# Nanobody variants against a UPF0033 domain-containing protein

The target is a UPF0033 domain-containing protein from Piscirickettsiaceae.

Target sequence: MTPTDNTDQNANPLFVDARGLKCPMPVIKLQQAIRQLKNGSEIASKTSRDTCQIIMACTDAGAPKDIESWCRVNRHTFLGCEPADDGYQCRIEVTL

Starting nanobody, the first template: EVQLVESGGGLVQAGGSLRLSCVASGIGASVDNMAWYRQPPGNERDWVATILNGFPLYADSVKGRFTVSRDNAKNTLYLQMNSLEPEDTATYYCWDINRDIWGQGTLVTVSS

Backbone model:
């Protein structure tokens, strides 16, 4: 076991805060976050990182369904939404 | 540099239909990532429909009655509004999501 295993235990997920926002804003913020990930991957990523996760905090009850539907059409993996303090945390996996 | 102009609003009786247009002009104009919002008199601006890279989303209050579409050759976004109700009375705006640009709006009045 090496120290690098403990310091690199991440799915360095990108956190996106969409709390307080109503449809369609959570999906719009998700699209923007994915765009940022892909731009960064092209610049920095001569590495082999194939995927990245996004965690979205949202409070709008319609957001999980909209996010799931949008991810399906755009070929991203919707991993699910779980309850959080005042809303939901949805997890998405993006192929870079 | 990009401008949005809405048209097609007017007075219509409940149960009627209208089709709104939003023409995007200027260098780099496109209608790939666009939304329709509306502002009822004396109220906040409410979301109506969105196209995100061709994928449509609708507010629950308009599902089944309104259809968003586009004509890329004309850089035009459309909103087909059917089965209009007095609660649909509002100024309708189009929004270019990526540029954060709004049109000036077109008024729709639905009478009982």
């Amino acid at each position: 076991m090496t120290p690098t295993d403990n310091t690199d235990q991440n799915a360095n997920p990108l956190f996106v805060d969409a709390r307080g926002l109503k449809c369609p804003m959570p999906v719009i913020k998700l699209q923007q976050a994915i765009r940022q990930l892909k731009n960064g991957s092209e610049i920095a990523s001569k590495t082999s990182r194939d995927t990245c996760q996004i965690i979205m905090a949202c409070t709008d009850a319609g957001a999980p369904k909209d996010i799931e539907s949008w991810c399906r059409v755009n070929r991203h993996t919707f991993l699910g939404c779980e309850p959080a303090d005042d809303g939901y945390q949805c997890r998405i996996e993006v192929t870079l | 540099e990009v401008q949005l102009v809405e048209s097609g609003g007017g007075l219509v009786q409940a149960g009627g239909s209208l089709r709104l247009s939003c023409v995007a002009s200027g260098i780099g104009a496109s209608v790939d990532n666009m939304a329709w919002y509306r502002q009822p008199p004396g109220n906040e601006r409410d979301w109506v429909a969105t196209i995100l890279n061709g994928f449509p989303l609708y507010a629950d209050s308009v599902k089944g009655r309104f259809t968003v579409s586009r004509d890329n050759a004309k850089n035009t976004l459309y909103l087909q509004m059917n089965s209009l109700e007095p609660e649909d009375t509002a100024t309708y705006y189009c929004w270019d999501i990526n540029r954060d640009i709004w049109g000036q709006g077109t008024l729709v009045t639905v009478s009982s």

Every structure and every effect on binding described here is computed by a model; none has been tested by experiment.

## 1. L57V/N98E

Q: Leu57 lies in CDR2 of the binder and Asn98 in CDR3. Is it correct to say that the L57V/N98E variant is predicted to outperform the template in binding the target?

A: Incorrect; it is predicted to underperform, so the template stays. Leu57 packs against the target's Val27 and Asp66, while Asn98 only grazes Gln31 and Arg35. The model places neither Val57 nor Glu98 with confidence. Valine is smaller than leucine and may fill the space by Val27 less well, but the pair does not show which change matters.

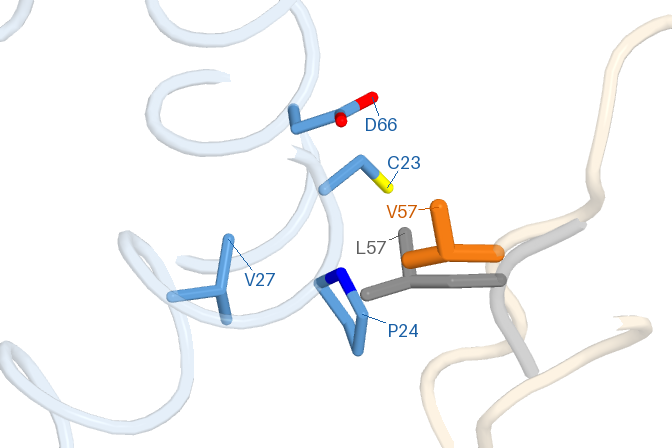
Close-up of L57V near the target's Cys23, Pro24, Val27 and Asp66, with the old side chain gray, the new one orange and the target blue. In every panel, a dashed line is a polar contact in that particular model; the text follows the consensus of the predictions, so the two can differ.

## 2. L52E/F55T

Q: Both changes fall in CDR2. Is predicted binding to the target diminished in the L52E/F55T variant?

A: Yes, diminished, and the template is kept. Leu52 packs against the target's Val27, Ile28, Gln31 and Trp70, and Phe55 against Ser69, Trp70 and Val73. No reliable placement is predicted for the new residues. A likely reason is that Glu52 brings a negative charge to a mostly greasy patch, while Thr55 is smaller and more polar than phenylalanine.

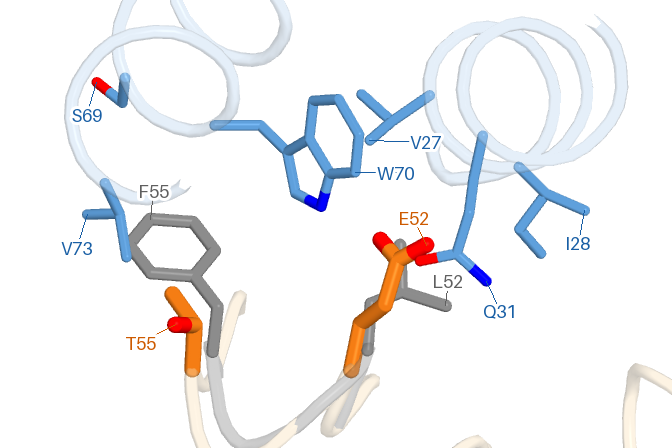
The L52E/F55T variant laid onto the template's pose, with the target's Val27, Ile28, Gln31, Ser69, Trp70 and Val73.

## 3. L52F/F55W

Q: The same two CDR2 positions now receive larger aromatic residues. Compare the L52F/F55W variant with the template: which is predicted to bind the target more tightly?

A: The template does. Its Leu52 covers the target's Val27, Ile28, Gln31 and Trp70, and its Phe55 covers Ser69, Trp70 and Val73. The model is unsure where Phe52 and Trp55 would sit. Both are hydrophobic, so size is the likelier problem: the added bulk may not fit.

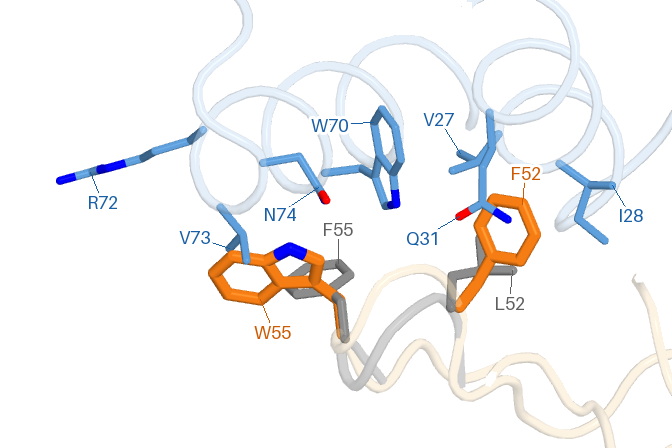
The L52F/F55W variant laid onto the template's pose, with the target's Val27, Ile28, Gln31, Trp70, Arg72, Val73 and Asn74.

## 4. F55Y/I97F

Q: One change is in CDR2, the other in CDR3. Tell me if F55Y/I97F compromises predicted binding.

A: It doesn't; it is predicted to strengthen it, and this variant becomes the template. Tyr55 keeps Phe55's packing on the target's Ser69, Trp70 and Val73. Phe97 still packs on Ile28, as Ile97 did, and its backbone now hydrogen-bonds to Gln32. Elsewhere, Leu52 gains a backbone hydrogen bond to Trp70, while Asn33 in CDR1 loses its hydrogen bond to Gln31. The larger Phe97 may cover Ile28 better, though the two changes are not separated.

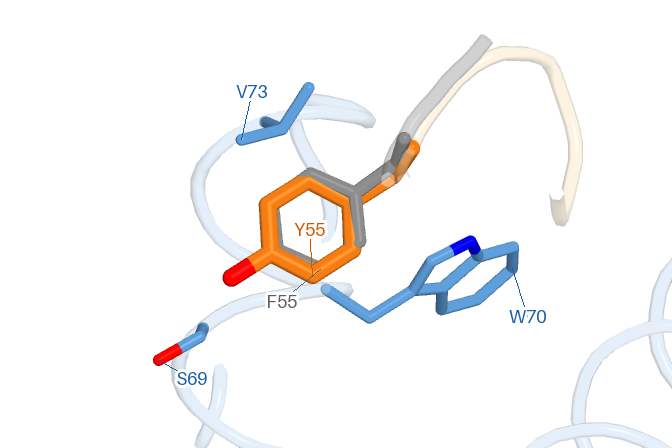
Close-up of F55Y with the target's Ser69, Trp70 and Val73.

## 5. L57F/N98R

Q: Leu57 of CDR2 and Asn98 of CDR3 both change. Is the L57F/N98R variant predicted to strengthen or weaken binding to the target?

A: Predicted to weaken it, by a wide margin; the template stands. Leu57 packs on the target's Val27 and Asp66. Asn98 now hydrogen-bonds to Gln32 and packs on Arg35. Neither replacement is placed with confidence. Arg98 would bring a positive charge near the positive Arg35, a plausible source of repulsion, but the bulkier Phe57 may share the blame.

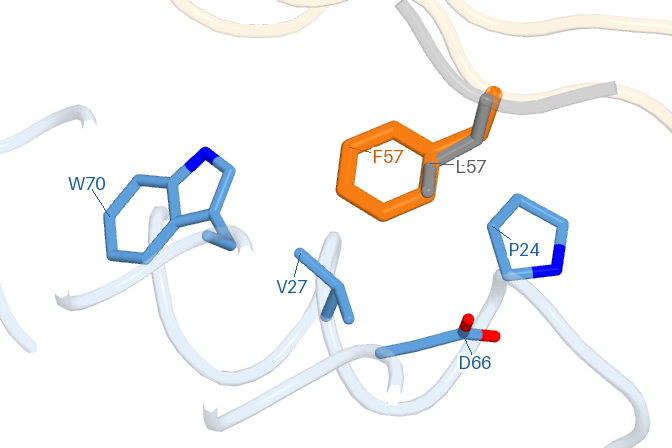
Close-up of L57F with the target's Pro24, Val27, Asp66 and Trp70.

## 6. Y55L

Q: This is a single change in CDR2. Is it correct to say that the Y55L variant is predicted to outperform the template in binding the target?

A: Correct; it is predicted to outperform it, and Leu55 is carried forward. Leu55 keeps Tyr55's packing on the target's Ser69 and Trp70 but gives up Val73, and the binder's Asn53 stops packing on Trp70. The contacts therefore do not explain the gain. They show only that a mid-sized greasy side chain can serve here.

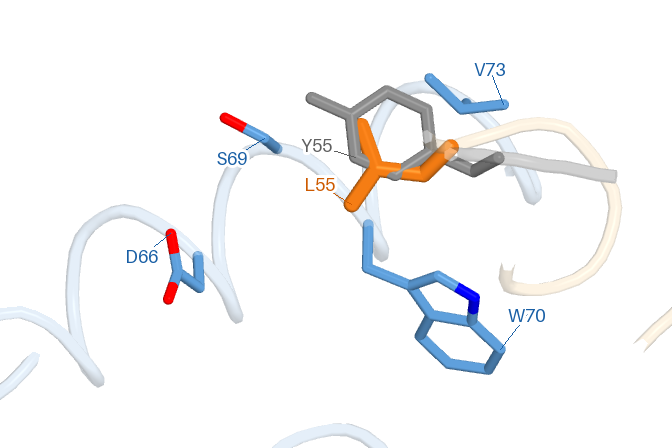
Close-up of Y55L with the target's Asp66, Ser69, Trp70 and Val73.

## 7. L55G

Q: The same CDR2 position now loses its side chain. Is predicted binding diminished in the L55G variant?

A: Yes, greatly diminished, so Leu55 stays in the template. Leu55's packing on the target's Ser69 and Trp70 disappears, and Gly55 makes no lasting contact. Nearby, Leu52 loses its packing on Ile28 and its backbone hydrogen bond to Trp70. Asn53 swaps a hydrogen bond to Asn74 for contacts with Gln31, and Asn33 hydrogen-bonds to Gln31. As a single change, this suggests that a side chain at 55 is needed.

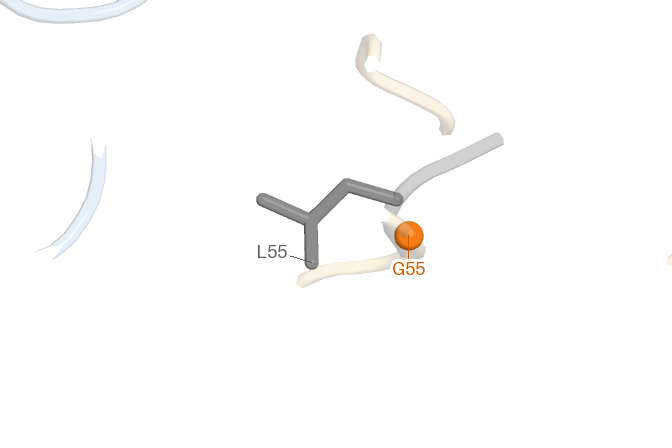
Close-up of L55G, with the old binder laid onto the new pose and no target residue close enough to be drawn.

## 8. L55I/F97I

Q: Position 55 is in CDR2 and position 97 in CDR3. Compare the L55I/F97I variant with the template: which is predicted to bind the target more tightly?

A: The template, by a large margin. Leu55 packs on the target's Ser69 and Trp70, while Phe97 packs on Ile28 and hydrogen-bonds to Gln32 through its backbone. The model settles on no dependable position for either isoleucine. Ile97 is smaller than phenylalanine and may cover Ile28 less fully, but Ile55 could also be at fault.

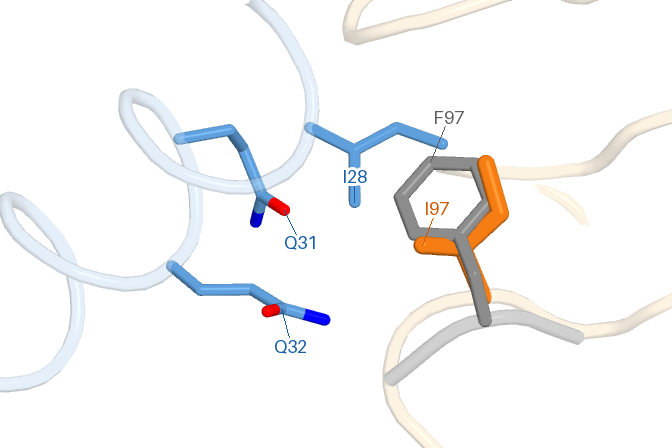
The F97I change, with the variant laid onto the template's pose, beside the target's Ile28, Gln31 and Gln32.

## 9. L52I/N53T

Q: These neighbors both sit in CDR2. Tell me if L52I/N53T compromises predicted binding.

A: It doesn't; predicted binding is strengthened, and both changes enter the template. Ile52 keeps all of Leu52's contacts: packing on the target's Val27, Ile28, Gln31 and Trp70, and a backbone hydrogen bond to Trp70. Asn53's hydrogen bond to Asn74 gives way to one from Thr53's backbone, plus packing on the same residue. That added packing may help, although the pair cannot be split.

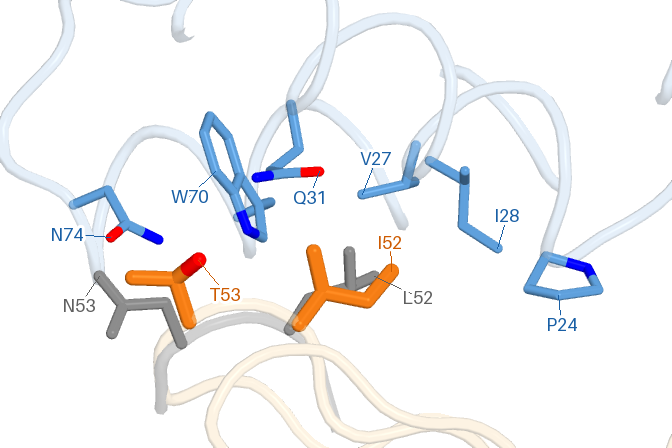
Close-up of L52I/N53T with the target's Pro24, Val27, Ile28, Gln31, Trp70 and Asn74.

## 10. I52L/T53D/L57M/F97I

Q: Three changes are in CDR2 and the last is in CDR3. Is the I52L/T53D/L57M/F97I variant predicted to strengthen or weaken binding to the target?

A: Predicted to weaken it; the template is unchanged. Leu52 matches Ile52's contacts. Asp53 keeps the backbone hydrogen bond to the target's Asn74 and adds a hydrogen bond to Gln31 and packing on Trp70. Met57 keeps Val27 but loses Asp66, and Ile97 keeps Ile28 but loses the backbone hydrogen bond to Gln32. Asn98 also loses its hydrogen bond to Gln32, Thr50 its packing on Pro24, and Trp95 its packing on Met25. These losses may outweigh the gains; no single change can be blamed.

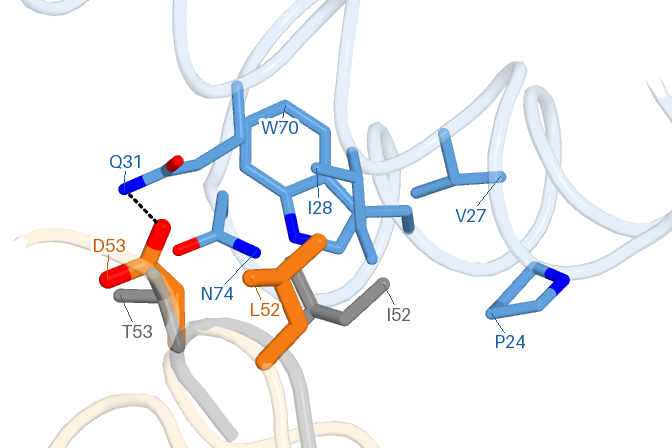
Close-up of I52L/T53D with the target's Pro24, Val27, Ile28, Gln31, Trp70 and Asn74.

## 11. T50F/G54M

Q: Two small CDR2 residues are enlarged. Is it correct to say that the T50F/G54M variant is predicted to outperform the template in binding the target?

A: Incorrect; it is predicted to do far worse, and the template remains. Thr50 packs on the target's Pro24, and Gly54 lies only at the edge of Val73. The new side chains have no trustworthy placement. Both are much larger, so crowding is a reasonable suspicion.

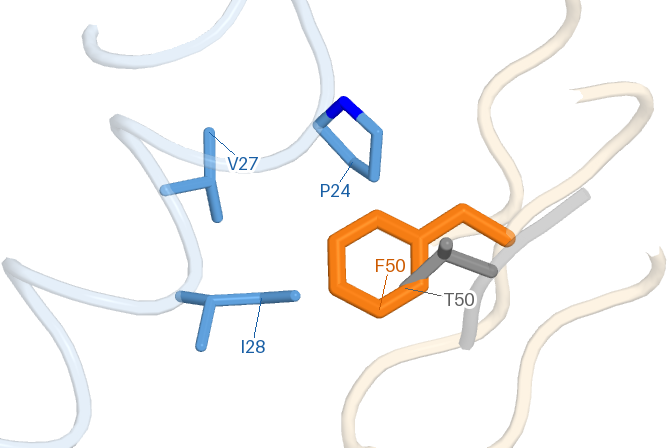
Close-up of T50F with the target's Pro24, Val27 and Ile28.

## 12. I52M/T53I/L57D/F97Y

Q: CDR2 takes three changes and CDR3 one. Is predicted binding diminished in the I52M/T53I/L57D/F97Y variant?

A: Yes, severely, so none is adopted. The template's Ile52 packs on the target's Val27, Ile28, Gln31 and Trp70, Thr53 on Asn74, Leu57 on Val27 and Asp66, and Phe97 on Ile28. None of the replacements is confidently positioned. Asp57 would set a negative charge near the negative Asp66, a likely but unproven contributor among four changes.

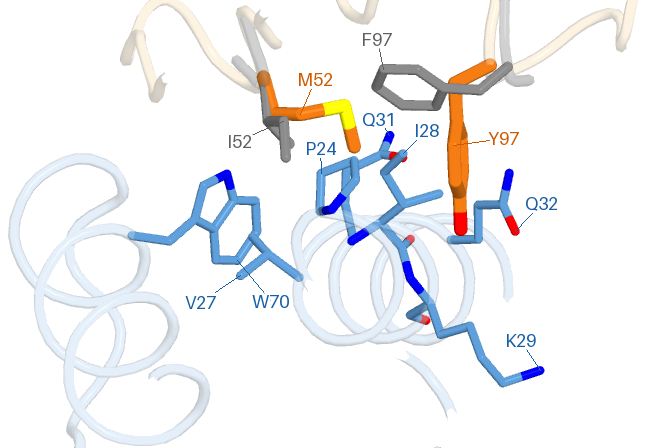
The I52M and F97Y changes, with the variant laid onto the template's pose, beside the target's Pro24, Val27, Ile28, Lys29, Gln31, Gln32 and Trp70.

## 13. G54D/L55R

Q: Adjacent CDR2 residues both become charged. Compare the G54D/L55R variant with the template: which is predicted to bind the target more tightly?

A: The template does, by far. Its Gly54 barely reaches the target's Val73, while Leu55 packs on Ser69 and Trp70. The model cannot place Asp54 or Arg55 reliably. Arg55 replaces a greasy side chain with a charged one, which may suit the packing on Trp70 poorly; Asp54's share is unknown.

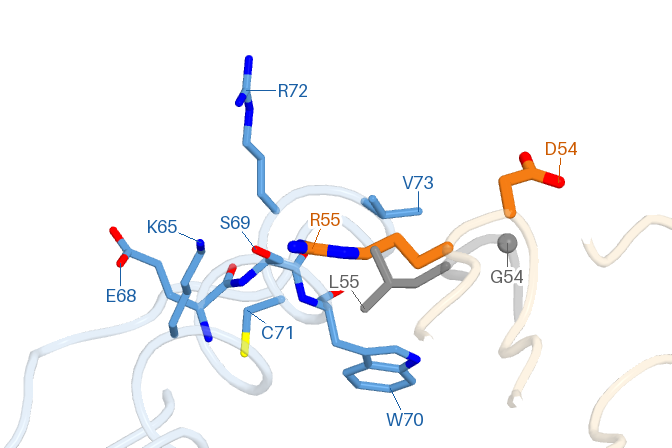
The G54D/L55R variant laid onto the template's pose, with the target's Lys65, Glu68, Ser69, Trp70, Cys71, Arg72 and Val73.

## 14. L55Y

Q: Tyrosine returns to CDR2 position 55, now beside Ile52 and Thr53. Tell me if L55Y compromises predicted binding.

A: No, predicted binding is intact, about equal to the template's, which keeps Leu55. Tyr55 holds the packing on the target's Ser69 and Trp70 and adds Val73. Asn33 also packs on Gln31, Thr50 on Ile28 and Leu57 on Cys23. The contacts do not show why these additions bring no predicted gain.

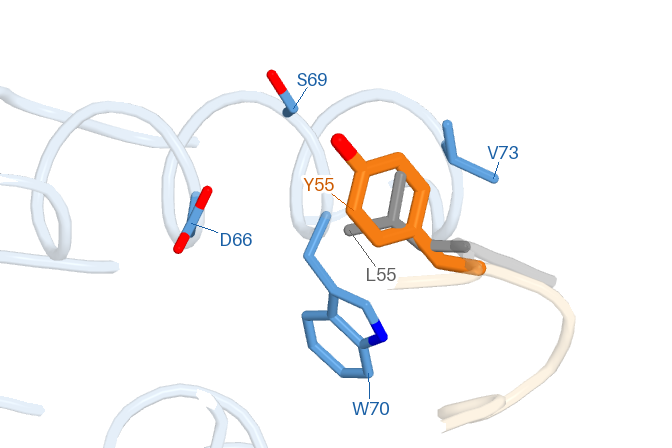
Close-up of L55Y with the target's Asp66, Ser69, Trp70 and Val73.

## 15. T53V/N98W

Q: One change is in CDR2, the other in CDR3. Is the T53V/N98W variant predicted to strengthen or weaken binding to the target?

A: Predicted to weaken it greatly; the template holds. Thr53's packing and backbone hydrogen bond to the target's Asn74 are lost, and Val53 packs on Gln31 instead. Trp98 packs on Gln31, Gln32 and Arg35 but lacks Asn98's hydrogen bond to Gln32, and Phe97's backbone bond to Gln32 goes too. Extra packing may not repay the lost polar contacts.

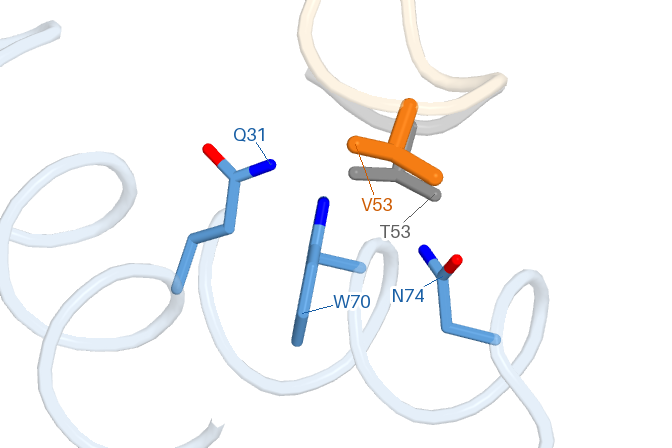
Close-up of T53V with the target's Gln31, Trp70 and Asn74.

## 16. F97A/N98S

Q: Two neighboring CDR3 residues shrink. Is it correct to say that the F97A/N98S variant is predicted to outperform the template in binding the target?

A: Incorrect; it is predicted to fall far short, and the template stays. Ala97 still touches the target's Ile28 but lacks Phe97's backbone hydrogen bond to Gln32. Ser98 makes no lasting contact, whereas Asn98 hydrogen-bonds to Gln32 and packs on Arg35. New packing by Leu57 on Cys23 and Trp95 on Ile28 does not compensate. The shorter side chains probably reach too little of the target.

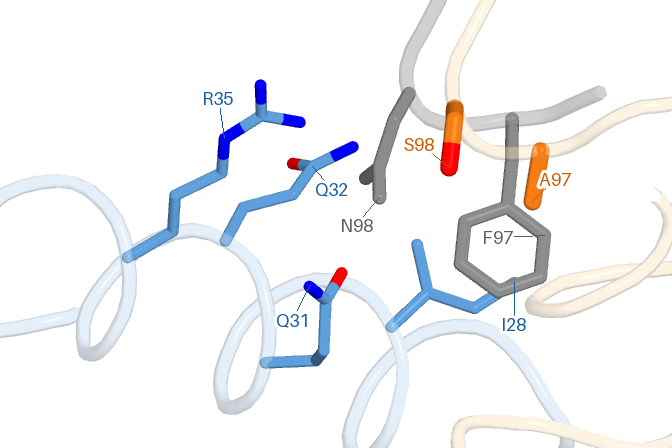
Close-up of F97A/N98S with the target's Ile28, Gln31, Gln32 and Arg35.

## 17. L55I/F97I

Q: This CDR2 and CDR3 pair is tried again, now alongside Ile52 and Thr53. Is predicted binding diminished in the L55I/F97I variant?

A: Yes, strongly diminished, and Leu55 and Phe97 remain. They pack on the target's Ser69 and Trp70 and on Ile28, respectively, with Phe97's backbone hydrogen-bonded to Gln32. Again neither isoleucine is placed with confidence. The smaller Ile97 may cover less of Ile28, but the pair still hides each change's share.

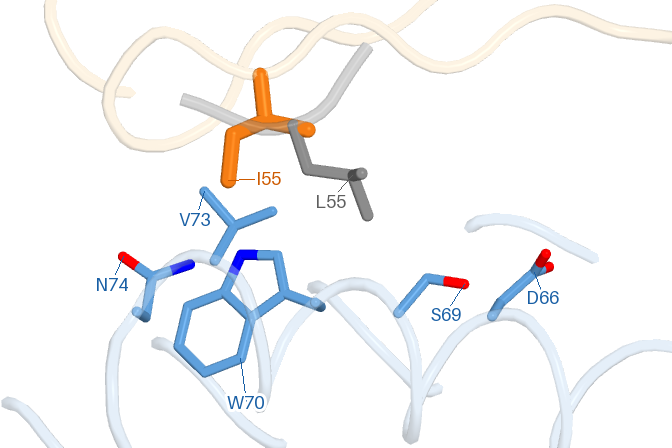
Close-up of L55I with the target's Asp66, Ser69, Trp70, Val73 and Asn74.

## 18. T50N/L55Y/P56L/L57M

Q: All four changes lie in CDR2. Compare the T50N/L55Y/P56L/L57M variant with the template: which is predicted to bind the target more tightly?

A: The variant, and all four changes join the template. Asn50 keeps Thr50's packing on the target's Pro24. Tyr55 keeps Ser69 and Trp70 and gains a hydrogen bond to Asp66. Met57 keeps Val27 and Asp66 and adds Pro24. Position 56 has no lasting contact before or after. Tyrosine can both pack and hydrogen-bond, which may help, but the credit belongs to the group.

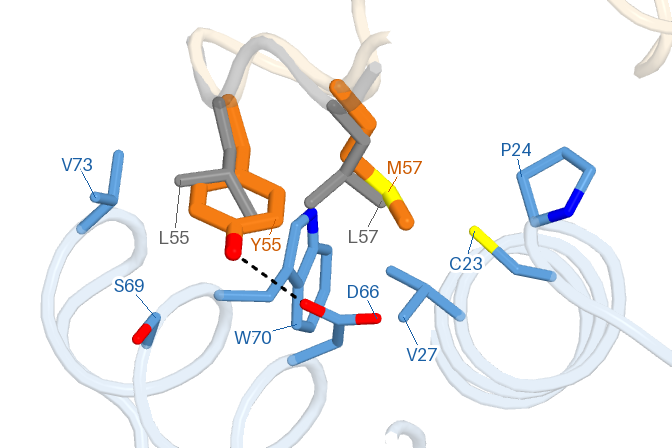
Close-up of L55Y/L57M with the target's Cys23, Pro24, Val27, Asp66, Ser69, Trp70 and Val73.

## 19. M57Y/F97K

Q: Met57 is in CDR2 and Phe97 in CDR3. Tell me if M57Y/F97K compromises predicted binding.

A: Yes, it is badly compromised in the prediction, and the template is retained. Met57 packs on the target's Pro24, Val27 and Asp66; Phe97 packs on Ile28 and hydrogen-bonds to Gln32 through its backbone. Neither new residue has a dependable placement. Lys97 would put a charge where a greasy ring meets Ile28, a likely penalty, though Tyr57 may contribute.

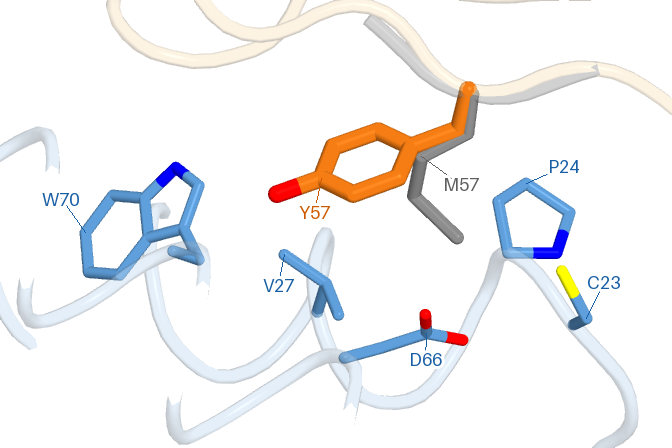
The M57Y change, with the variant laid onto the template's pose, beside the target's Cys23, Pro24, Val27, Asp66 and Trp70.

## What this target wants from a binder

The overall best is the template formed by T50N/L55Y/P56L/L57M, which also carries I97F, L52I and N53T from earlier rounds. It is predicted to bind far better than the starting nanobody, with a confidently modelled interface.

Final sequence: EVQLVESGGGLVQAGGSLRLSCVASGIGASVDNMAWYRQPPGNERDWVANIITGYLMYADSVKGRFTVSRDNAKNTLYLQMNSLEPEDTATYYCWDFNRDIWGQGTLVTVSS

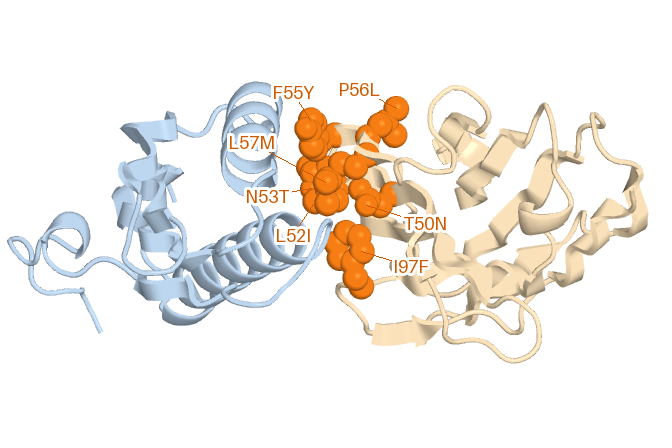
The whole final complex, with the target pale blue, the binder pale orange and the side chains that differ from the start shown as orange spheres.

The predictions favor a greasy CDR2 center. Position 52 suits isoleucine or leucine against the target's Val27, Ile28 and Trp70; variants with glutamate, phenylalanine or methionine there all do worse, always alongside other changes. Position 55 needs a side chain that packs on Ser69 and Trp70. Tyrosine and leucine both serve, and glycine alone is very costly. Position 57 favors leucine or methionine near Val27 and Asp66, while valine, phenylalanine, aspartate and tyrosine appear only in weaker combinations.

At the edges, position 53 works best as threonine, contacting Asn74, and position 50 accepts threonine or asparagine against Pro24. Keeping glycine at 54 looks prudent, since both variants that replace it fare far worse.

In CDR3, phenylalanine is the favored residue at 97, against Ile28 and with a backbone hydrogen bond to Gln32. Asparagine is favored at 98, where it reaches Arg35 and a neighboring glutamine; glutamate, arginine, tryptophan and serine all occur in losing pairs. Asn33, Trp47 and Trp95 also touch the target but are never varied, so their importance remains untested even in the model.

What to avoid is charge in the greasy center, oversized residues at 50 and 52, and loss of the side chain at 55. Except for the single changes at 55, these lessons come from combined changes and should be held loosely.